The target is a tetratricopeptide repeat protein from Bacteroidales, or possibly one domain of it.

Target sequence: MNAPEAIKLLSDYIARNPEDDEAYTLRGLKHFGNGQRALAINDYLEAIRINPESRARLALKSANEILDFYNKDLFNP

Starting minibinder sequence: MSAFEELENELEKVKDEYVESDEDFDEAMVKVNSKMKPIVKKFLKKLKKSGKSSPLEEKKAKGLMIDVLMKFMEEKLERKFSSQ

Every structure and outcome here was a computer prediction, and none was measured at the bench.

Our first trial made two swaps in the binder's third helix, Glu74→Phe and Phe81→Leu. Glu74 had rested against the target's Leu29 and Lys30 and formed a salt bridge with that lysine, while Phe81 had nestled among the target's Tyr13, Ala23 and Leu26. In the prediction, the pair appeared to impair binding severely. The variant could not be placed reliably on the target, so there were no new contacts to read. Giving up a charge pair while shrinking a hydrophobic side chain may have been too much. The starting design remained the template, the running best on which each trial was built.

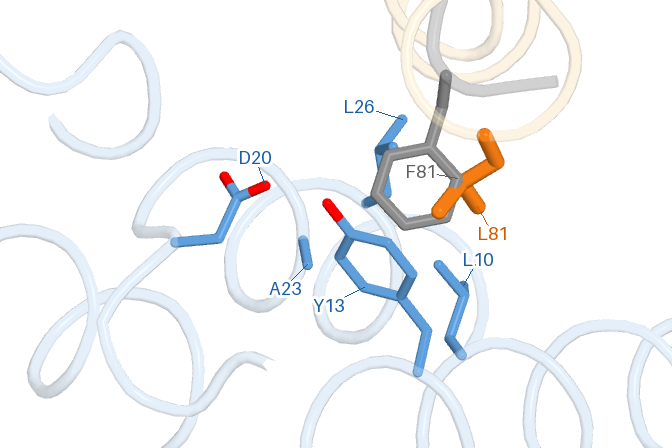
Phe81→Leu near the target's Tyr13, Ala23 and Leu26, with the old side chain in gray, the new one in orange and target residues in blue. Dashes in these pictures mark polar contacts in a single prediction; only those that persist from model to model count as bonds in the text.

The second trial combined Leu77→Phe, Glu78→Val and Phe81→Tyr. Leu77 had touched the target's Thr25, Glu78 had leaned on its Leu26 and paired with its Lys30, and Phe81 sat as before. With these swaps adopted, the binder was predicted to bind far more loosely, and we kept the template. No dependable arrangement emerged. Valine cannot form a salt bridge, and both new rings needed extra room, so any of the three could have contributed.

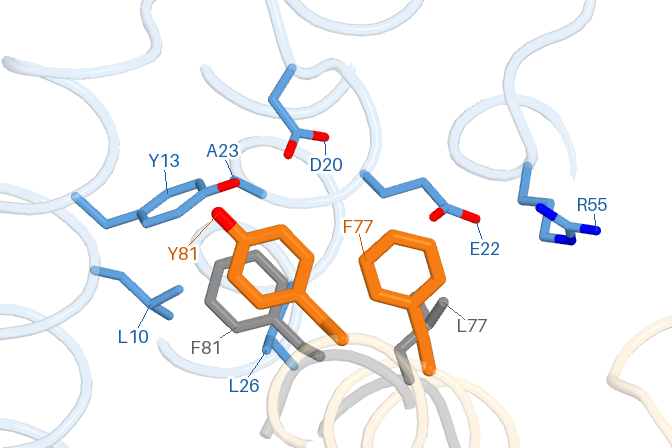
Phe81→Tyr and Leu77→Phe, laid onto the earlier design's pose, with the target's Tyr13, Glu22, Leu26 and Arg55.

Next came Phe25→Gln and Lys59→Gln. Phe25, in the binder's second helix, had lain against the target's Arg55. Lys59, in the third, had touched the target's Phe69 and sat near the like charge of its Lys72. The computed verdict was reduced binding, so neither swap was kept. Gln25 stayed against Arg55 and added a hydrogen bond, but Gln59 only grazed the target's Phe69, Lys72 and Asp73. Perhaps the lost nonpolar contact outweighed both the new bond and the relief from repulsion.

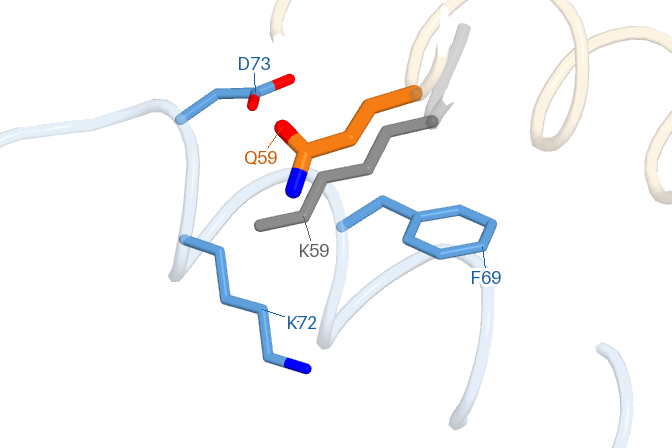
Lys59→Gln beside the target's Phe69, Lys72 and Asp73.

The fourth trial made a single swap, Phe81→Ile, replacing the ring that met the target's Tyr13, Ala23 and Leu26. The binder's predicted hold was neither clearly tighter nor looser, and the template stood. Ile81 kept the contact with Leu26 and reached the target's Glu22, while losing Tyr13 and Ala23. So an aromatic ring seemed dispensable here, at least when another hydrophobic side chain covered Leu26.

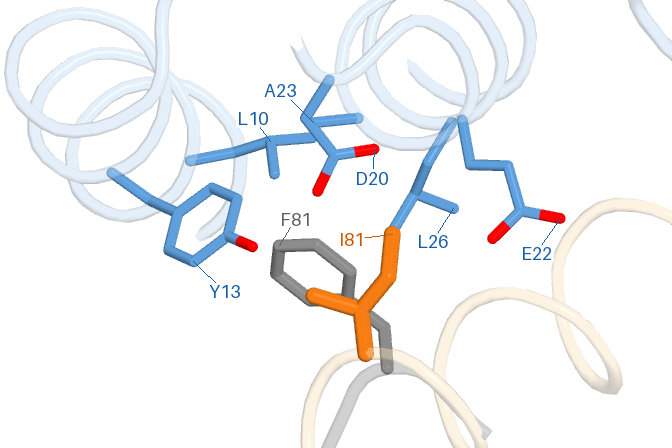
Phe81→Ile among the target's Tyr13, Glu22, Ala23 and Leu26.

We then tried Phe25→Trp, Glu74→Gln and Glu78→Gln. The phenylalanine had touched the target's Arg55, and both glutamates had formed salt bridges with its Lys30. This combination appeared to weaken predicted binding sharply and was dropped. The complex had no trustworthy geometry. Glutamine has nearly the shape of glutamate without the charge, so leaving Lys30 unpaired was a plausible cause, though the bulky tryptophan could also have mattered.

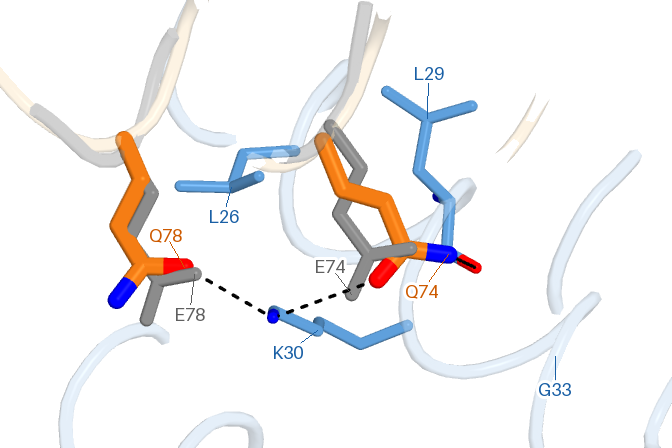
Glu74→Gln and Glu78→Gln near the target's Leu26, Leu29 and Lys30.

The sixth trial was Leu77→His alone, at the binder residue that lay against the target's Thr25. With histidine in place, the binder was expected to bind much more loosely, and leucine stayed. The prediction no longer settled on a position for the binder. Here one swap was responsible, and I would infer that this spot suited a flexible hydrocarbon side chain better than a rigid, polar ring. That would also fit the earlier variant with phenylalanine here, although it had other changes.

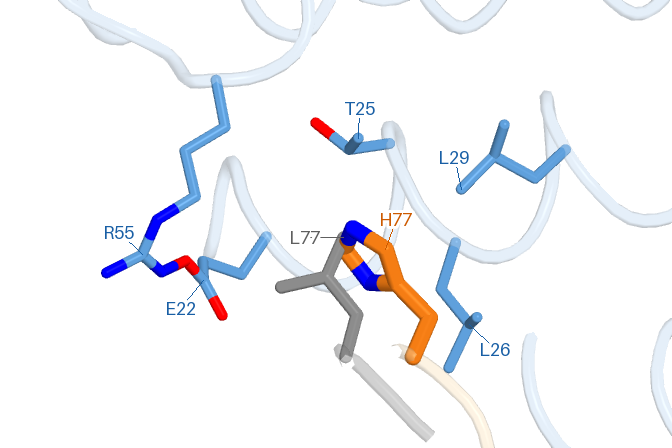
Leu77→His with the target's Glu22, Thr25, Leu26, Leu29 and Arg55.

Then came Asn33→Met, in the binder's second helix, where the asparagine had made no lasting contact with the target. The predicted verdict was greatly reduced binding, and the template was unchanged. Methionine made no lasting contact either, so the contacts did not explain this result.

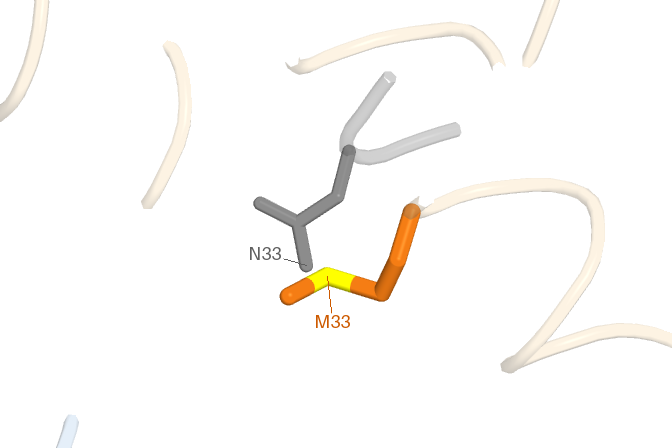
Asn33→Met, with no target residue close enough to be drawn.

The eighth trial brought together Lys59→Asp, Glu74→Asp and Phe81→Ile. The old residues had touched the target's Phe69, its Leu29 and Lys30, and its patch around Leu26, respectively. The modelled hold became far looser, and we discarded the variant. Its placement was too uncertain to interpret. Since Ile81 had been tolerated alone, suspicion fell on the aspartates. Asp74 might have been too short to serve Lys30 and Leu29 together, and Asp59 would have put a negative charge near the target's Asp73.

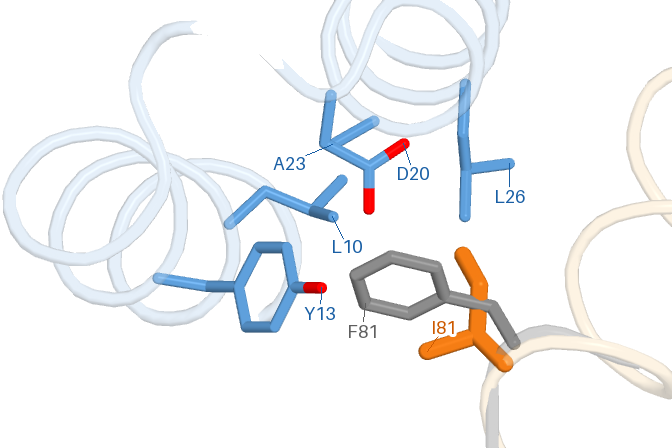
Phe81→Ile, laid onto the earlier design's pose, near the target's Tyr13, Ala23 and Leu26.

The ninth combined Phe25→Trp, Lys59→Ile and Glu74→Ser, at binder positions that had met the target's Arg55, Phe69, and Leu29 and Lys30, respectively. These swaps appeared to impair predicted binding heavily, so the template stayed. Again no credible complex formed. Serine has neither the reach nor the charge of glutamate, and every variant altered at position 74 had so far fared badly. None had changed that position alone, however, so this was circumstantial evidence.

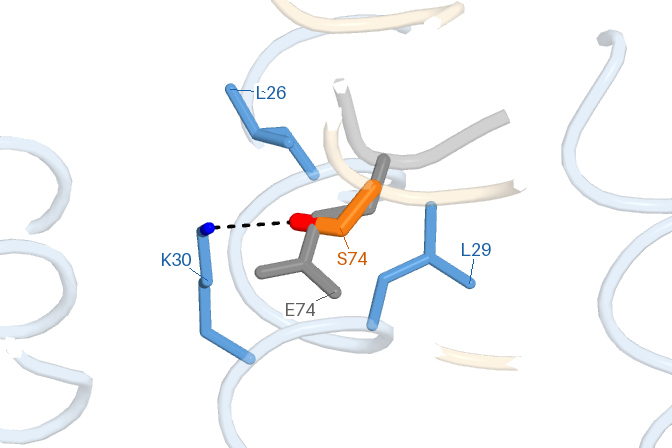
Glu74→Ser near the target's Leu26, Leu29 and Lys30.

In the tenth trial we looked at Met73→Ile. This binder methionine had fitted against the target's Leu29, Leu58 and Ala59. Once isoleucine took over, the binder was predicted to bind more loosely, and we kept methionine. Ile73 only brushed the two leucines, and the binder shifted. Its Met70 traded the target's Phe32 for Ala59, its Ile66 lost the target's Glu65 and Ile66, and its Lys80 gained a salt bridge with the target's Asp20. Hydrophobicity alone was apparently insufficient, and the site probably needed methionine's long, unbranched reach.

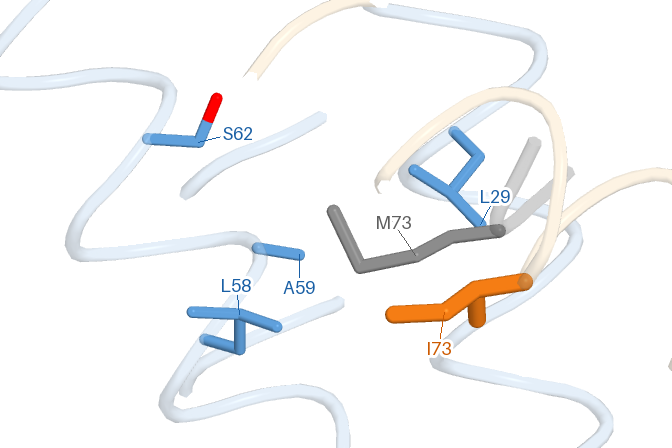
Met73→Ile facing the target's Leu29, Leu58, Ala59 and Ser62.

The next trial paired Ile66→Val with Phe81→Arg. The binder's Ile66 had touched the target's Ser62, Glu65, Ile66 and Phe69, and Phe81 had occupied the patch by the target's Tyr13 and Leu26. The computed verdict was much weaker binding, and neither swap survived. The binder's position could not be established. Putting a charge into a largely nonpolar patch seemed the likelier problem, but the swaps were not tested separately.

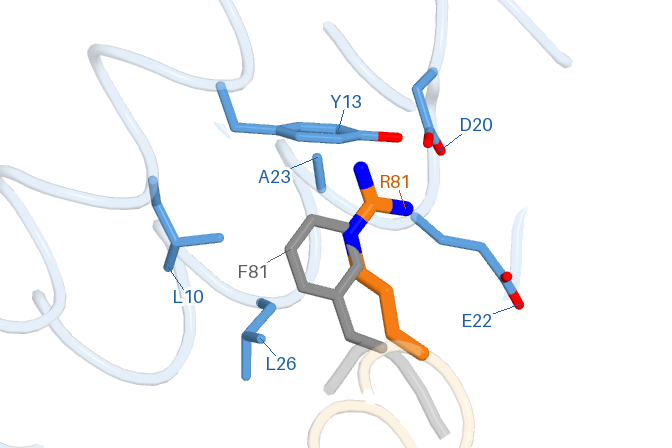
Phe81→Arg, laid onto the earlier design's pose, near the target's Tyr13, Asp20, Glu22 and Leu26.

The twelfth trial was Asp67→Met, in the binder's third helix, where the aspartate had only skimmed the target's Ile66 and Tyr70. The predicted hold grew tighter, and this variant became the template. Met67 settled against the target's Ile66, and the binder's Lys59 gained a salt bridge with the target's Asp73. A short, charged side chain is a poor neighbor for isoleucine, so covering that surface with a longer, nonpolar one probably explained the gain.

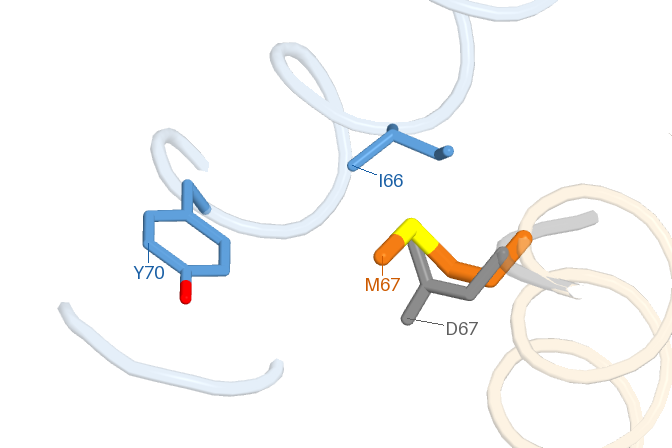
Asp67→Met beside the target's Ile66 and Tyr70.

On that template we tried Lys59→Arg. The lysine now both touched the target's Phe69 and paired with its Asp73. The swap appeared to have little effect on predicted binding, and we did not adopt it. Arg59 kept the salt bridge but lost the contact with Phe69. Either positive side chain seemed able to serve Asp73.

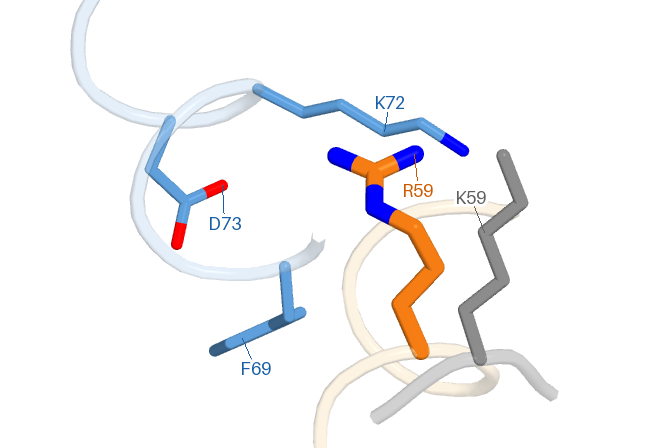
Lys59→Arg with the target's Phe69, Lys72 and Asp73.

The fourteenth trial changed the binder's second helix with Phe25→Met and Met29→Glu. Phe25 had lain against the target's Arg55, and Met29 against its Leu58. With both adopted, the binder was predicted to bind more tightly, giving us a new template. Met25 kept the contact with Arg55, while Glu29 still touched Leu58 and added a salt bridge to Arg55. The binder's Leu77 also reached the target's Glu22 and Arg55, although a few contacts elsewhere slipped away. Glutamate plausibly suited this spot by offering its carbon chain to the leucine and its charge to the arginine, but neither swap could take sole credit.

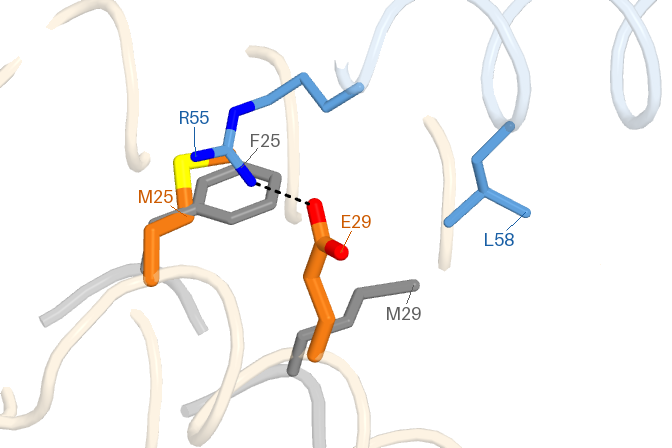
Met29→Glu and Phe25→Met near the target's Arg55 and Leu58.

We followed with Met25→Asn, Glu29→Asp and Glu74→Gln. Met25 had touched the target's Arg55, Glu29 its Arg55 and Leu58, and Glu74 its Leu29 and Lys30. The predicted verdict was reduced binding, so the template held. Asn25 hardly reached Arg55, and Gln74 kept Leu29 but lost Lys30. Asp29 preserved its predecessor's contacts, while the binder's Asp24 replaced its Asp26 in pairing with Arg55. The losses at positions 25 and 74 were the likelier causes. Notice, though, that this binder could still be placed without a charge at 74.

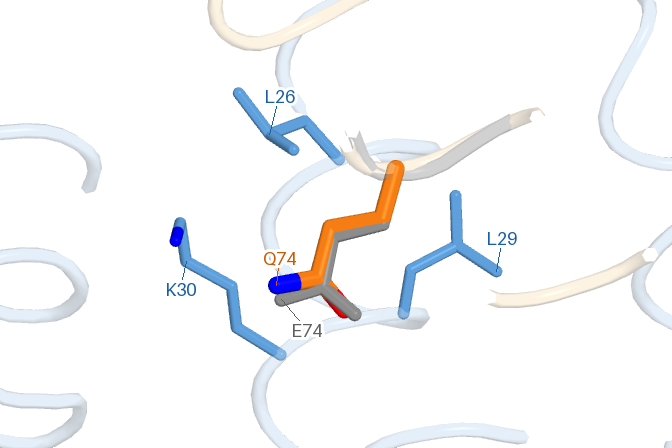
Glu74→Gln near the target's Leu26, Leu29 and Lys30.

The sixteenth trial combined Lys59→Arg, Lys60→Arg and Ile66→Gly. In this template Lys59 only grazed the target's Phe69 and Lys72, Lys60 had no lasting contact, and the binder's Ile66 met the target's Ser62, Glu65 and Ile66. The modelled hold tightened, and all three swaps entered the template. Arg59 lay against Phe69 and Lys72 and paired with Asp73, Arg60 also reached Phe69, and Gly66 made only glancing contact. The binder's Leu56 regained a contact with the target's Asp73. Arginine's flat, charged end can lie against an aromatic ring, and removing the isoleucine may have let the helix settle differently. Since Arg59 alone had been neutral on an earlier template, the credit belonged to the combination.

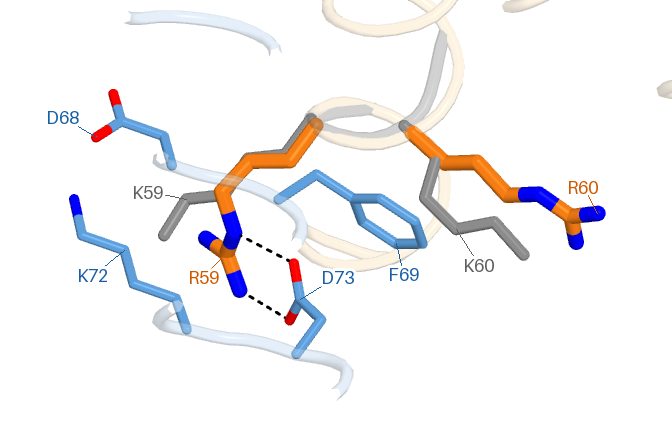
Lys59→Arg and Lys60→Arg, with the old binder laid onto the new pose, near the target's Phe69, Lys72 and Asp73.

Then we tried Asn33→Leu, where the binder's asparagine still had no lasting target contact. In the prediction, this appeared to leave binding about the same, and it was not kept. Leu33 did reach the target's Leu58, but that contact seemed to add little. The contacts did not reveal why leucine was tolerated when methionine, on an earlier template, had not been.

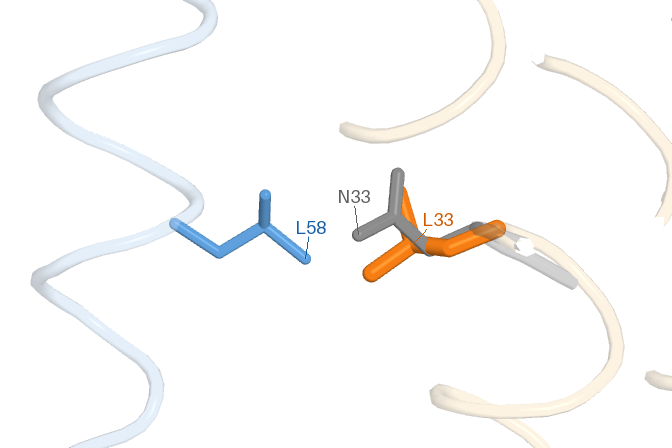
Asn33→Leu beside the target's Leu58.

The eighteenth trial was Leu56→Glu, at a binder residue resting against the target's Asp73. With glutamate there, the binder was predicted to bind much as before, and we left the template alone. Glu56 still touched Asp73, now bringing like charges together. Exposure to water or the binder's nearby Arg59 may have softened the repulsion.

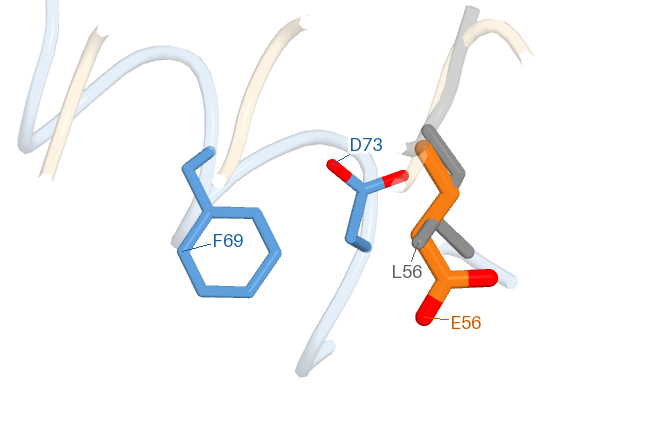
Leu56→Glu near the target's Phe69 and Asp73.

The best design overall was therefore the template from the sixteenth trial, carrying Phe25→Met, Met29→Glu, Lys59→Arg, Lys60→Arg, Ile66→Gly and Asp67→Met. Its predicted binding was far better than the starting design's, and its interface was modelled with confidence.

Final sequence: MSAFEELENELEKVKDEYVESDEDMDEAEVKVNSKMKPIVKKFLKKLKKSGKSSPLEERRAKGLMGMVLMKFMEEKLERKFSSQ

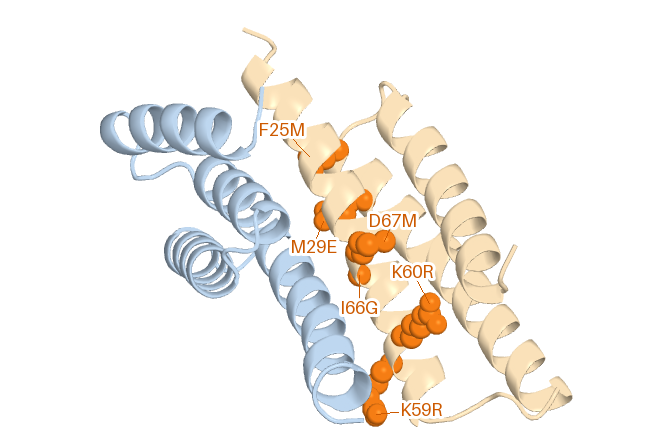
The whole final complex, with the target in pale blue, the binder in pale orange and side chains that differ from the start as orange spheres.

So what did this target want? The predictions favored a nonpolar stripe along the binder's third helix. Met67 covered the target's Ile66, Met70 reached its Leu29, Phe32 and Tyr44, and Met73 met its Leu58 and Ala59. Leu77 lay by the target's Thr25 and Leu26, and position 81 accepted phenylalanine or isoleucine against Leu26.

Around that stripe, they favored complementary charges, though this evidence came mostly from contacts and combined swaps. The binder's Asp26 and Glu29 paired with the target's Arg55, with Met25 alongside. Its Glu74 and Glu78 paired with the target's Lys30, and its Lys80 with Glu22. Its arginines at 59 and 60 met the target's Phe69, with Arg59 also serving Asp73, and glycine at 66 was acceptable in their company.

The clearest things to avoid, according to the predictions, were histidine at binder position 77, isoleucine at 73 and, for unexplained reasons, methionine at 33. With less certainty, they also argued against shortening or neutralizing the glutamates facing Lys30, placing a charge at 81, and using a small polar residue or tryptophan at 25.